# Design review: a nanobody against ribosomal protein L7/L12

The starting design is a 116-residue nanobody (VHH) modelled against a largely helical surface of its target, bacterial 50S ribosomal protein L7/L12.

Target sequence: MLAICIDTIGDKSMTYKLLRNYSSLSLSLIQSRIKNHDTVMEVDILDLDELKKVRALIHDLSSIGTMVTMNDSTGVITLEILNNIITTYEEIAAEREELDALMFDEEE

Starting design: QLQLVESGGGLVQAGGSMRLSCAASGSIRFYNTGWHRQAPGKQRELVAAIFTVGPLYDDSVKGRFTISRDNTKNTVYLQMNSLKVEDTAVYYCARFPTGGEGETYWGQGTQVTVSS

Here is the predicted structure of the unmutated complex.
């Protein structure tokens, strides 16, 4: 699981709206988690579609001055590491598609 | 320097409609953009913004206001319907920075006054 915490809050109102748009957490719960330096969201690091959504959210948060920290079981995950994970999964998905196509051709 | 110029404000009766425009002197295509407002004695607050994840609205305007933009004209719009007296404020256009550094660029603002 990829855990996301807020390090620095820029625009408060927009930060809360962005976080609530992504998750169904209440405003009071989000505020409490930020105040206590707790995880505001967790994402399955094996879910490519969710990783892409999180990347877009982090970009939008940074545009209003809100910075995050990401961690998994091995430690800190930087935005560069996240991008590399996404690229790797995209390459794996593309290779699987090619292998599936070749298996169809062999049925002849 | 990027400049943002708002237009379209004025006086309108409650229940009426108004469209604000914000012309940028440079490209806005790859930037998040939005509208804030500030009523007398209150803090500037988000009205609407276009983010990568989609448009977001303050709860008080959701369903009544629509933000849009035309990247070829470098213009951001705010369509305001079913206006209420509490919508009276100075409305500011904004272009947000990318990458977490730099600054938000603000217009000079346009007054919207809603009379009962």
């Amino acid at each position: 699981m990829l855990a996301i915490c807020i390090d620095t809050i820029g625009d408060k109102s927009m930060t809360y709206k962005l976080l609530r748009n992504y998750s169904s957490l209440s405003l009071s719960l989000i505020q409490s988690r930020i105040k206590n330096h707790d995880t505001v969201m967790e994402v399955d690091i094996l879910d490519l579609d969710e990783l892409k959504k999180v990347r877009a959210l982090i970009h939008d948060l940074s545009s209003i001055g809100t910075m995050v920290t990401m961690n998994d079981s091995t430690g800190v995950i930087t935005l560069e590491i996240l991008n590399n994970i996404i690229t790797t999964y995209e390459e794996i998905a593309a290779e699987r598609e090619e292998l599936d196509a070749l298996m169809f051709d062999e049925e002849e | 320097q990027l400049q943002l110029v708002e237009s379209g404000g004025g006086l309108v009766q409650a229940g009426g409609s108004m469209r604000l425009s914000c012309a940028a002197s440079g490209s806005i295509r790859f930037y998040n953009t939005g509208w804030h407002r500030q009523a007398p004695g209150k803090q500037r607050e988000l009205v609407a913004a276009i983010f990568t994840v989609g448009p977001l609205y303050d709860d008080s305007v959701k369903g009544r206001f629509t933000i849009s933009r035309d990247n070829t004209k470098n213009t951001v719009y705010l369509q305001m319907n079913s206006l209420k007296v509490e919508d009276t404020a100075v409305y500011y256009c904004a272009r947000f920075p990318t990458g977490g550094e730099g600054e938000t660029y603000w217009g000079q603002g346009t007054q919207v006054t809603v009379s009962s």

Numbering runs sequentially along each chain and follows no antibody scheme. All structures and binding effects here are computed, not measured.

In the binder's CDR2, F51 rests against target M14, L18, D60 and I64, while L56 lies along target K17, L18 and N21. Target D60 forms hydrogen bonds with binder N32, T52 and the backbone of V53. From CDR3, F96 meets target M14 and I64, and P97 meets target S63. Framework residues H36 and L46 also reach target M14, and binder D58 forms a salt bridge with target K17.

Each variant makes one replacement in the parent, the best design up to that point.

## 1. F to L at position 96

Carrying F to L at position 96, the binder is predicted to bind better than the parent. The smaller CDR3 side chain leaves target M14 and I64 for S63. Binder N32 also settles against target S63, and binder D59 gains a salt bridge with target K17, while binder H36, L46 and V53 lose contact with target M14, K17 and A56, respectively. Removing the ring may let the whole binder seat more favorably. L96 is carried forward.

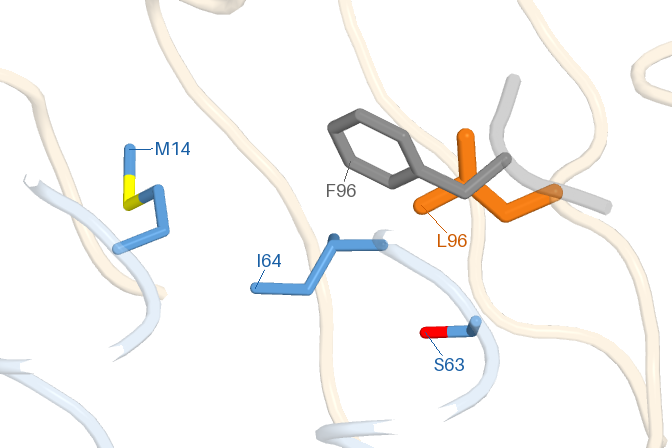
F to L at position 96, with the old side chain in gray, the new one in orange, and target M14, S63 and I64 in blue. Dashes in these pictures mark polar contacts in a single prediction; the text follows the consensus of the predictions, so the two can differ.

## 2. G to N at position 100

G to N at position 100 on the binder: predicted binding is up against the parent. This CDR3 glycine only grazes target S62 and M67, and asparagine makes no lasting contact. Binder F51 also loses touch with target M14. The contacts do not explain the gain. N100 joins L96 in the parent.

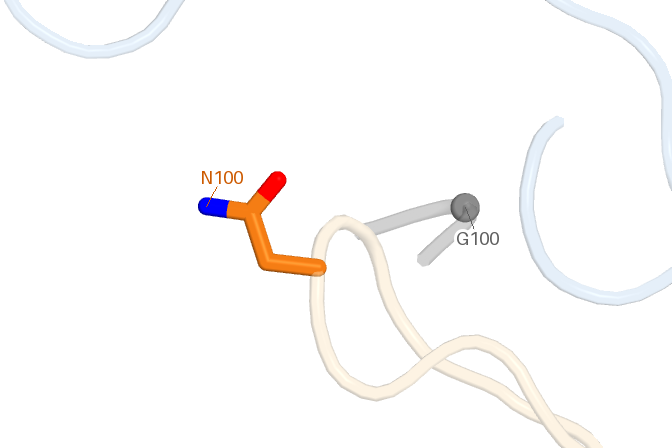
G to N at position 100, with the old binder laid onto the new pose and no target residue near enough to draw.

## 3. F to H at position 51

The predicted binding verdict on F to H at position 51: greatly worsened. The parent's phenylalanine sits against target L18, D60 and I64, whereas the histidine variant cannot be placed reliably on the target. Histidine keeps a ring but is smaller and more polar, which probably suits the leucine and isoleucine surface poorly. F51 stays.

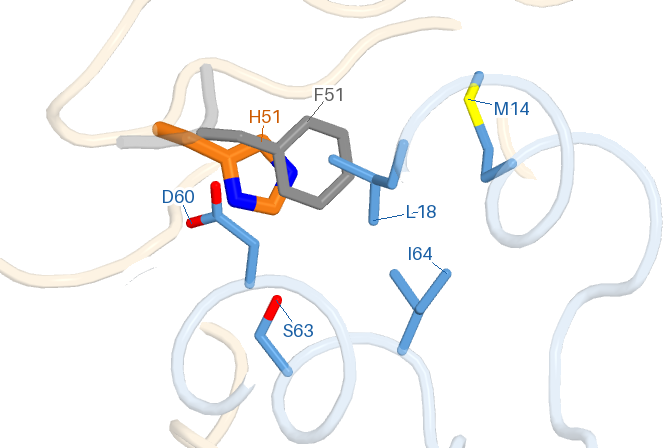
F to H at position 51, laid onto the parent's pose, with target M14, L18, D60, S63 and I64.

## 4. D to W at position 58

Once D to W at position 58 is introduced, the design becomes a much weaker binder in the prediction. In this parent the aspartate merely brushes target M14. Tryptophan lies against target S13 and M14, but binder L56 loses its contact with target K17. The bulky ring may gain its own contacts by disturbing the neighboring stretch of CDR2. The parent keeps D58.

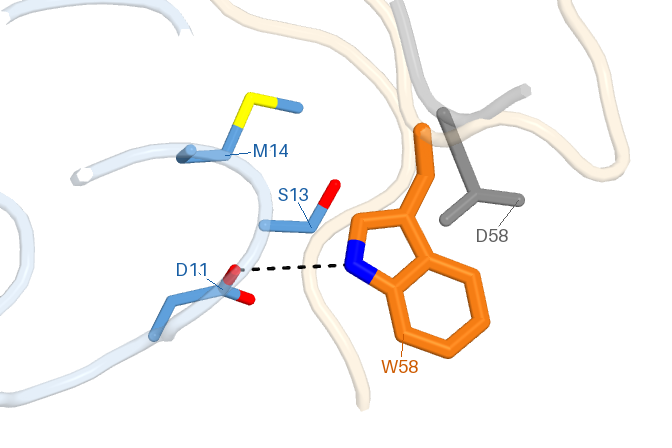
D to W at position 58, beside target D11, S13 and M14.

## 5. G to P at position 99

If you change G to P at position 99, predicted binding to the target goes up. Glycine offers a backbone hydrogen bond to target S62. Proline gives that up and fits its ring against target H59, S62 and L79. The added nonpolar surface, perhaps with a stiffer CDR3, appears to outweigh the lost bond. P99 is carried forward with L96 and N100.

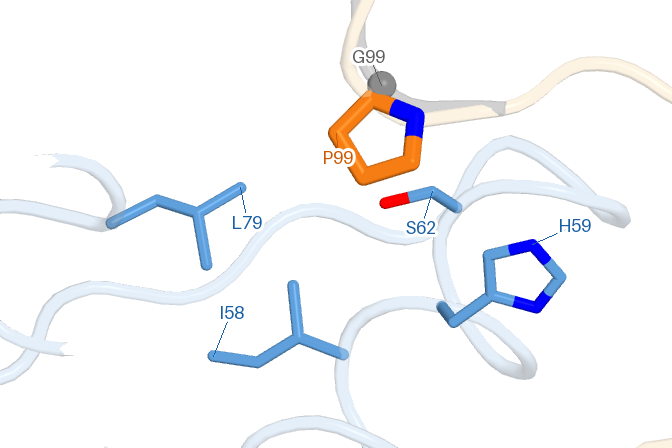
G to P at position 99, beside target I58, H59, S62 and L79.

## 6. F to N at position 51

Carrying F to N at position 51, the binder is expected to bind far worse than the parent. The ring that touches target L18, D60 and I64 gives way to a small amide, and no dependable bound arrangement emerges. As with histidine, the likely cause is a polar group facing a hydrophobic patch. The replacement is dropped.

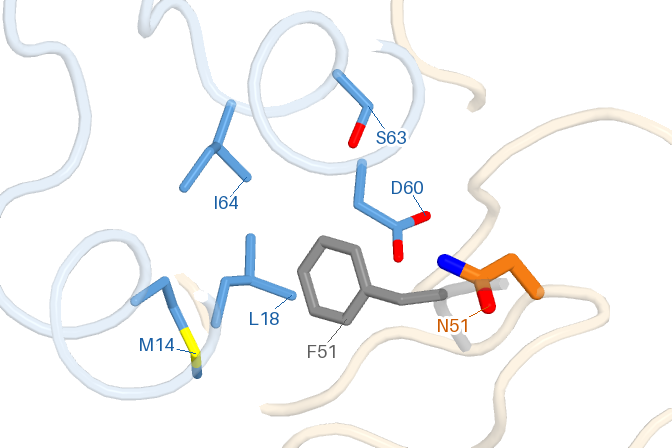
F to N at position 51, laid onto the parent's pose, with target M14, L18, D60, S63 and I64.

## 7. P to V at position 97

P to V at position 97 on the binder: computed binding is sharply down against the parent. Proline rests on target S63, while valine only skims S62 and S63. Binder T98 and P99 both lose target H59, and binder V53 loses target N21. New contacts from binder F51, D58 and T98 to target M14, S13 and S62, respectively, do not compensate. Proline's constrained backbone may hold CDR3 in position along the helix, and the parent retains it.

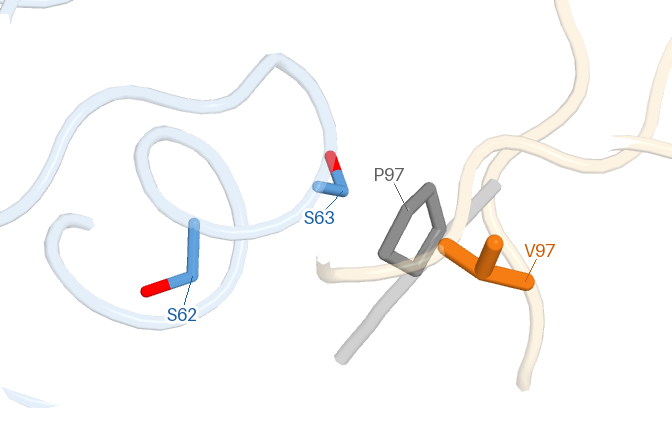
P to V at position 97, beside target S62 and S63.

## 8. N to H at position 32

The predicted binding verdict on N to H at position 32: worsened. This CDR1 asparagine hydrogen-bonds to target D60 and S63. Histidine keeps the bond to D60 and touches target H59 and S63, but no longer hydrogen-bonds to the serine. The compact amide seems better shaped to bridge these polar groups. N32 stays.

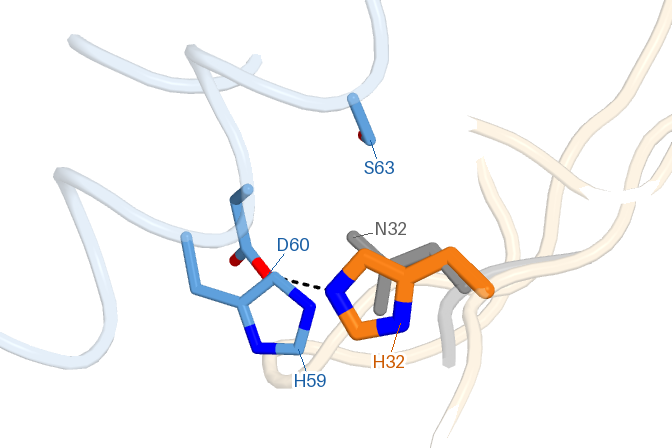
N to H at position 32, beside target H59, D60 and S63.

## 9. P to L at position 97

Once P to L at position 97 is introduced, the modelled binder becomes much weaker. Leucine touches target S63 as proline does, but binder T98 loses target H59. So small a change in contacts hardly explains so large a drop, which again suggests a role for proline in loop shape. The parent is unchanged.

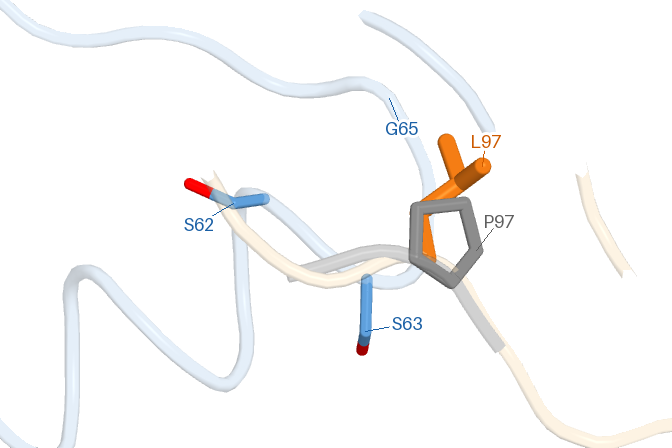
P to L at position 97, beside target S62, S63 and G65.

## 10. T to N at position 52

If you change T to N at position 52, predicted binding stays about where it is. Threonine touches target A56 and hydrogen-bonds to target D60 through side chain and backbone. Asparagine preserves these interactions and adds hydrogen bonds to target H59 and the backbone of A56. The new bonds may only repay the cost of displacing water. T52 remains.

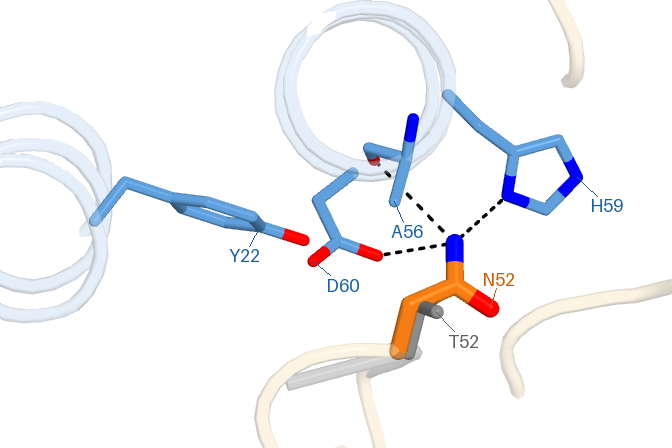
T to N at position 52, beside target Y22, A56, H59 and D60.

## 11. P to N at position 97

Carrying P to N at position 97, the binder is predicted to bind worse than the parent. Proline's contact with target S63 becomes a glancing approach to S62 and S63. Binder T98 gains those serines and binder F51 gains target M14, but binder P99 leaves target H59 and L79, and binder V53 leaves target N21. CDR3 apparently sits less well without the ring. P97 stays.

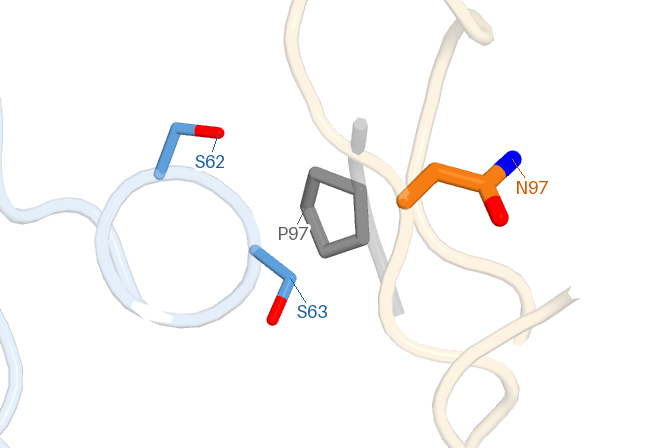
P to N at position 97, beside target S62 and S63.

## 12. T to R at position 52

T to R at position 52 on the binder: computed binding is roughly flat against the parent. Arginine loses threonine's side-chain hydrogen bond to target D60, keeps the backbone bond, and lies along target A56, H59 and D60 without forming a salt bridge. The backbone bond, shared by threonine, asparagine and arginine, may be what counts here. The parent keeps T52.

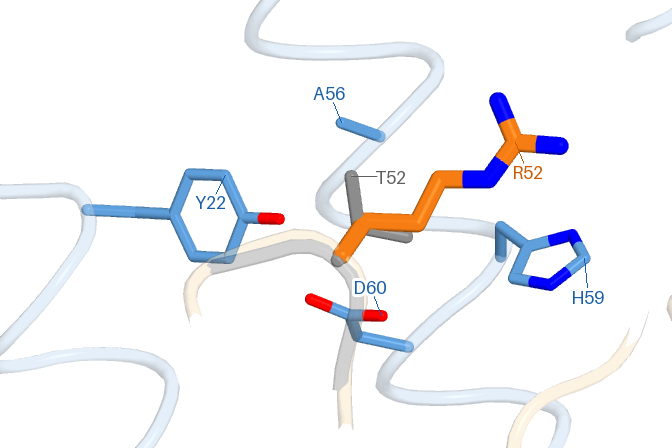
T to R at position 52, beside target Y22, A56, H59 and D60.

## 13. F to Y at position 30

The predicted binding verdict on F to Y at position 30: steady. Either residue at this CDR1 position hydrogen-bonds to target H59 through its backbone, so the added hydroxyl probably has little to contribute. F30 remains.

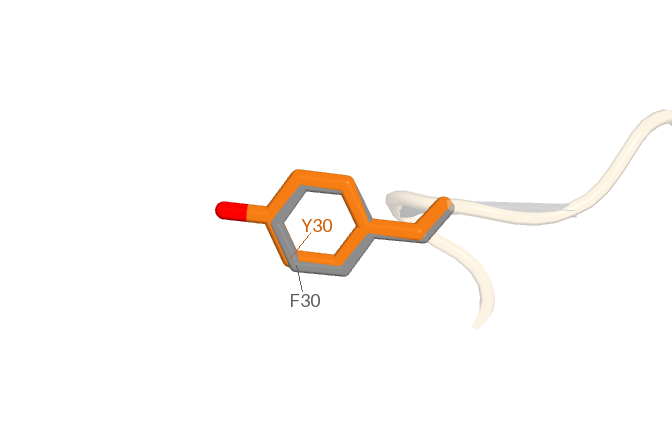
F to Y at position 30, with no target residue near enough to draw.

## 14. F to L at position 51

Once F to L at position 51 is introduced, the design is expected to be a weaker binder. Leucine still meets target L18 and D60 but misses I64. Binder L56 gains target M14, and binder Y57 and P97 gain backbone hydrogen bonds to target K17 and S63, respectively, while binder V53 loses target N21. Hydrophobic character probably makes the penalty milder than for the polar replacements, but leucine lacks the ring's reach. F51 stays.

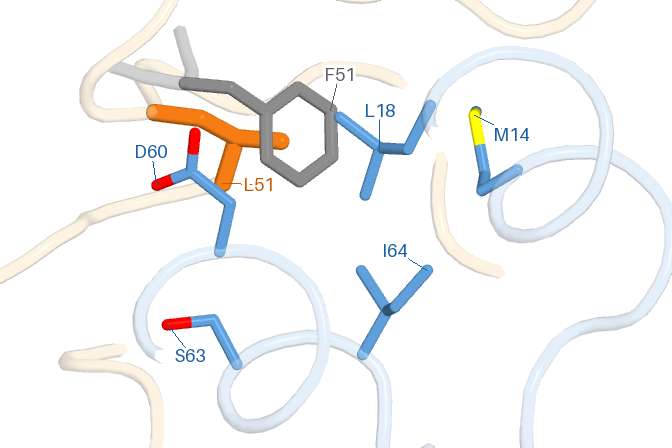
F to L at position 51, beside target M14, L18, D60, S63 and I64.

## 15. F to V at position 51

If you change F to V at position 51, predicted binding goes down. Valine keeps only target D60, losing L18 and I64. Binder P97 gains a backbone hydrogen bond to target S63, and binder L56 loses target K17. The short side chain seems to leave the hydrophobic patch underfilled, and it is not carried forward.

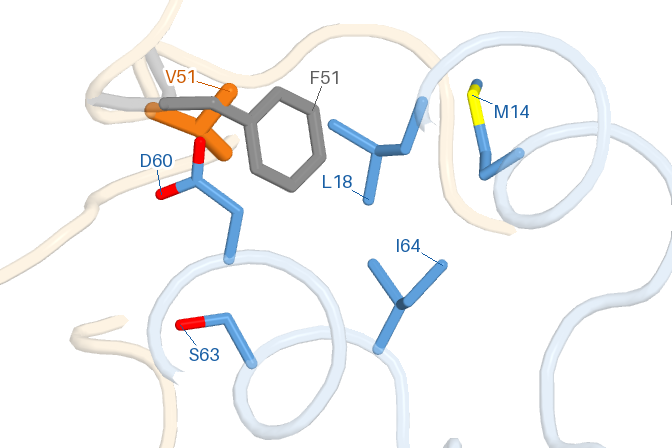
F to V at position 51, beside target M14, L18, D60, S63 and I64.

## 16. T to S at position 98

Carrying T to S at position 98, the binder is predicted to bind much like the parent. Threonine leans on target H59, while serine, a methyl group smaller, only grazes H59 and S62. That contact alone appears to contribute little. T98 remains.

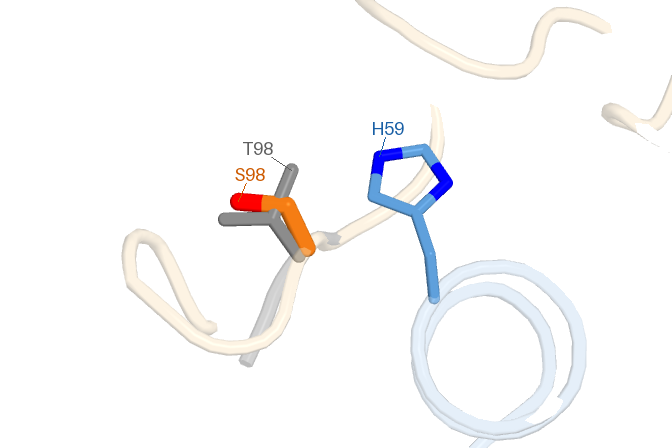
T to S at position 98, beside target H59.

## The resulting design

The best design is variant 5, which combines F to L at position 96, G to P at position 99 and G to N at position 100. It is predicted to bind far better than the start, with a confidently modelled interface.

Final sequence: QLQLVESGGGLVQAGGSMRLSCAASGSIRFYNTGWHRQAPGKQRELVAAIFTVGPLYDDSVKGRFTISRDNTKNTVYLQMNSLKVEDTAVYYCARLPTPNEGETYWGQGTQVTVSS

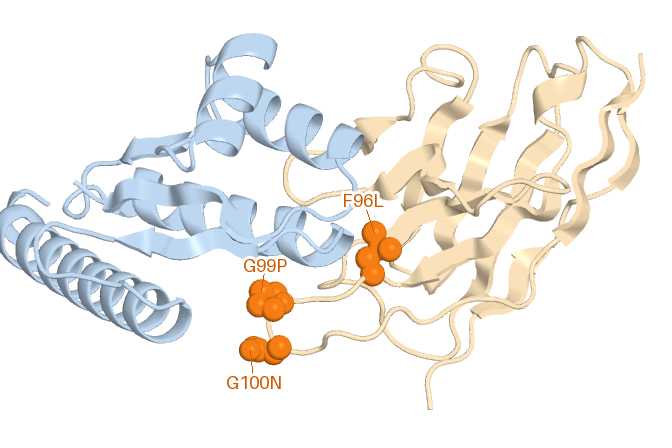
The whole final complex, with the target in pale blue, the binder in pale orange, and side chains that differ from the start as orange spheres.

## What this target wants from a binder

The predictions favor a large hydrophobic side chain at binder position 51, spanning target L18 and I64. Phenylalanine is the best of those tried, with smaller aliphatic residues worse and polar ones far worse. They also favor hydrogen bonds around target D60, supplied by the CDR2 backbone at positions 52 and 53 and by binder N32, which bridges to target S63.

In CDR3, the preferred residues are leucine at 96 and proline at 97 against target S63, proline at 99 against target H59, S62 and L79, and asparagine at 100, although it has no steady contact. Binder positions 30, 52 and 98 tolerate the replacements tried without benefiting from them.

The predictions argue against shrinking binder F51 or making it polar, replacing P97, and placing histidine at 32 or tryptophan at 58, even where such a replacement adds contacts.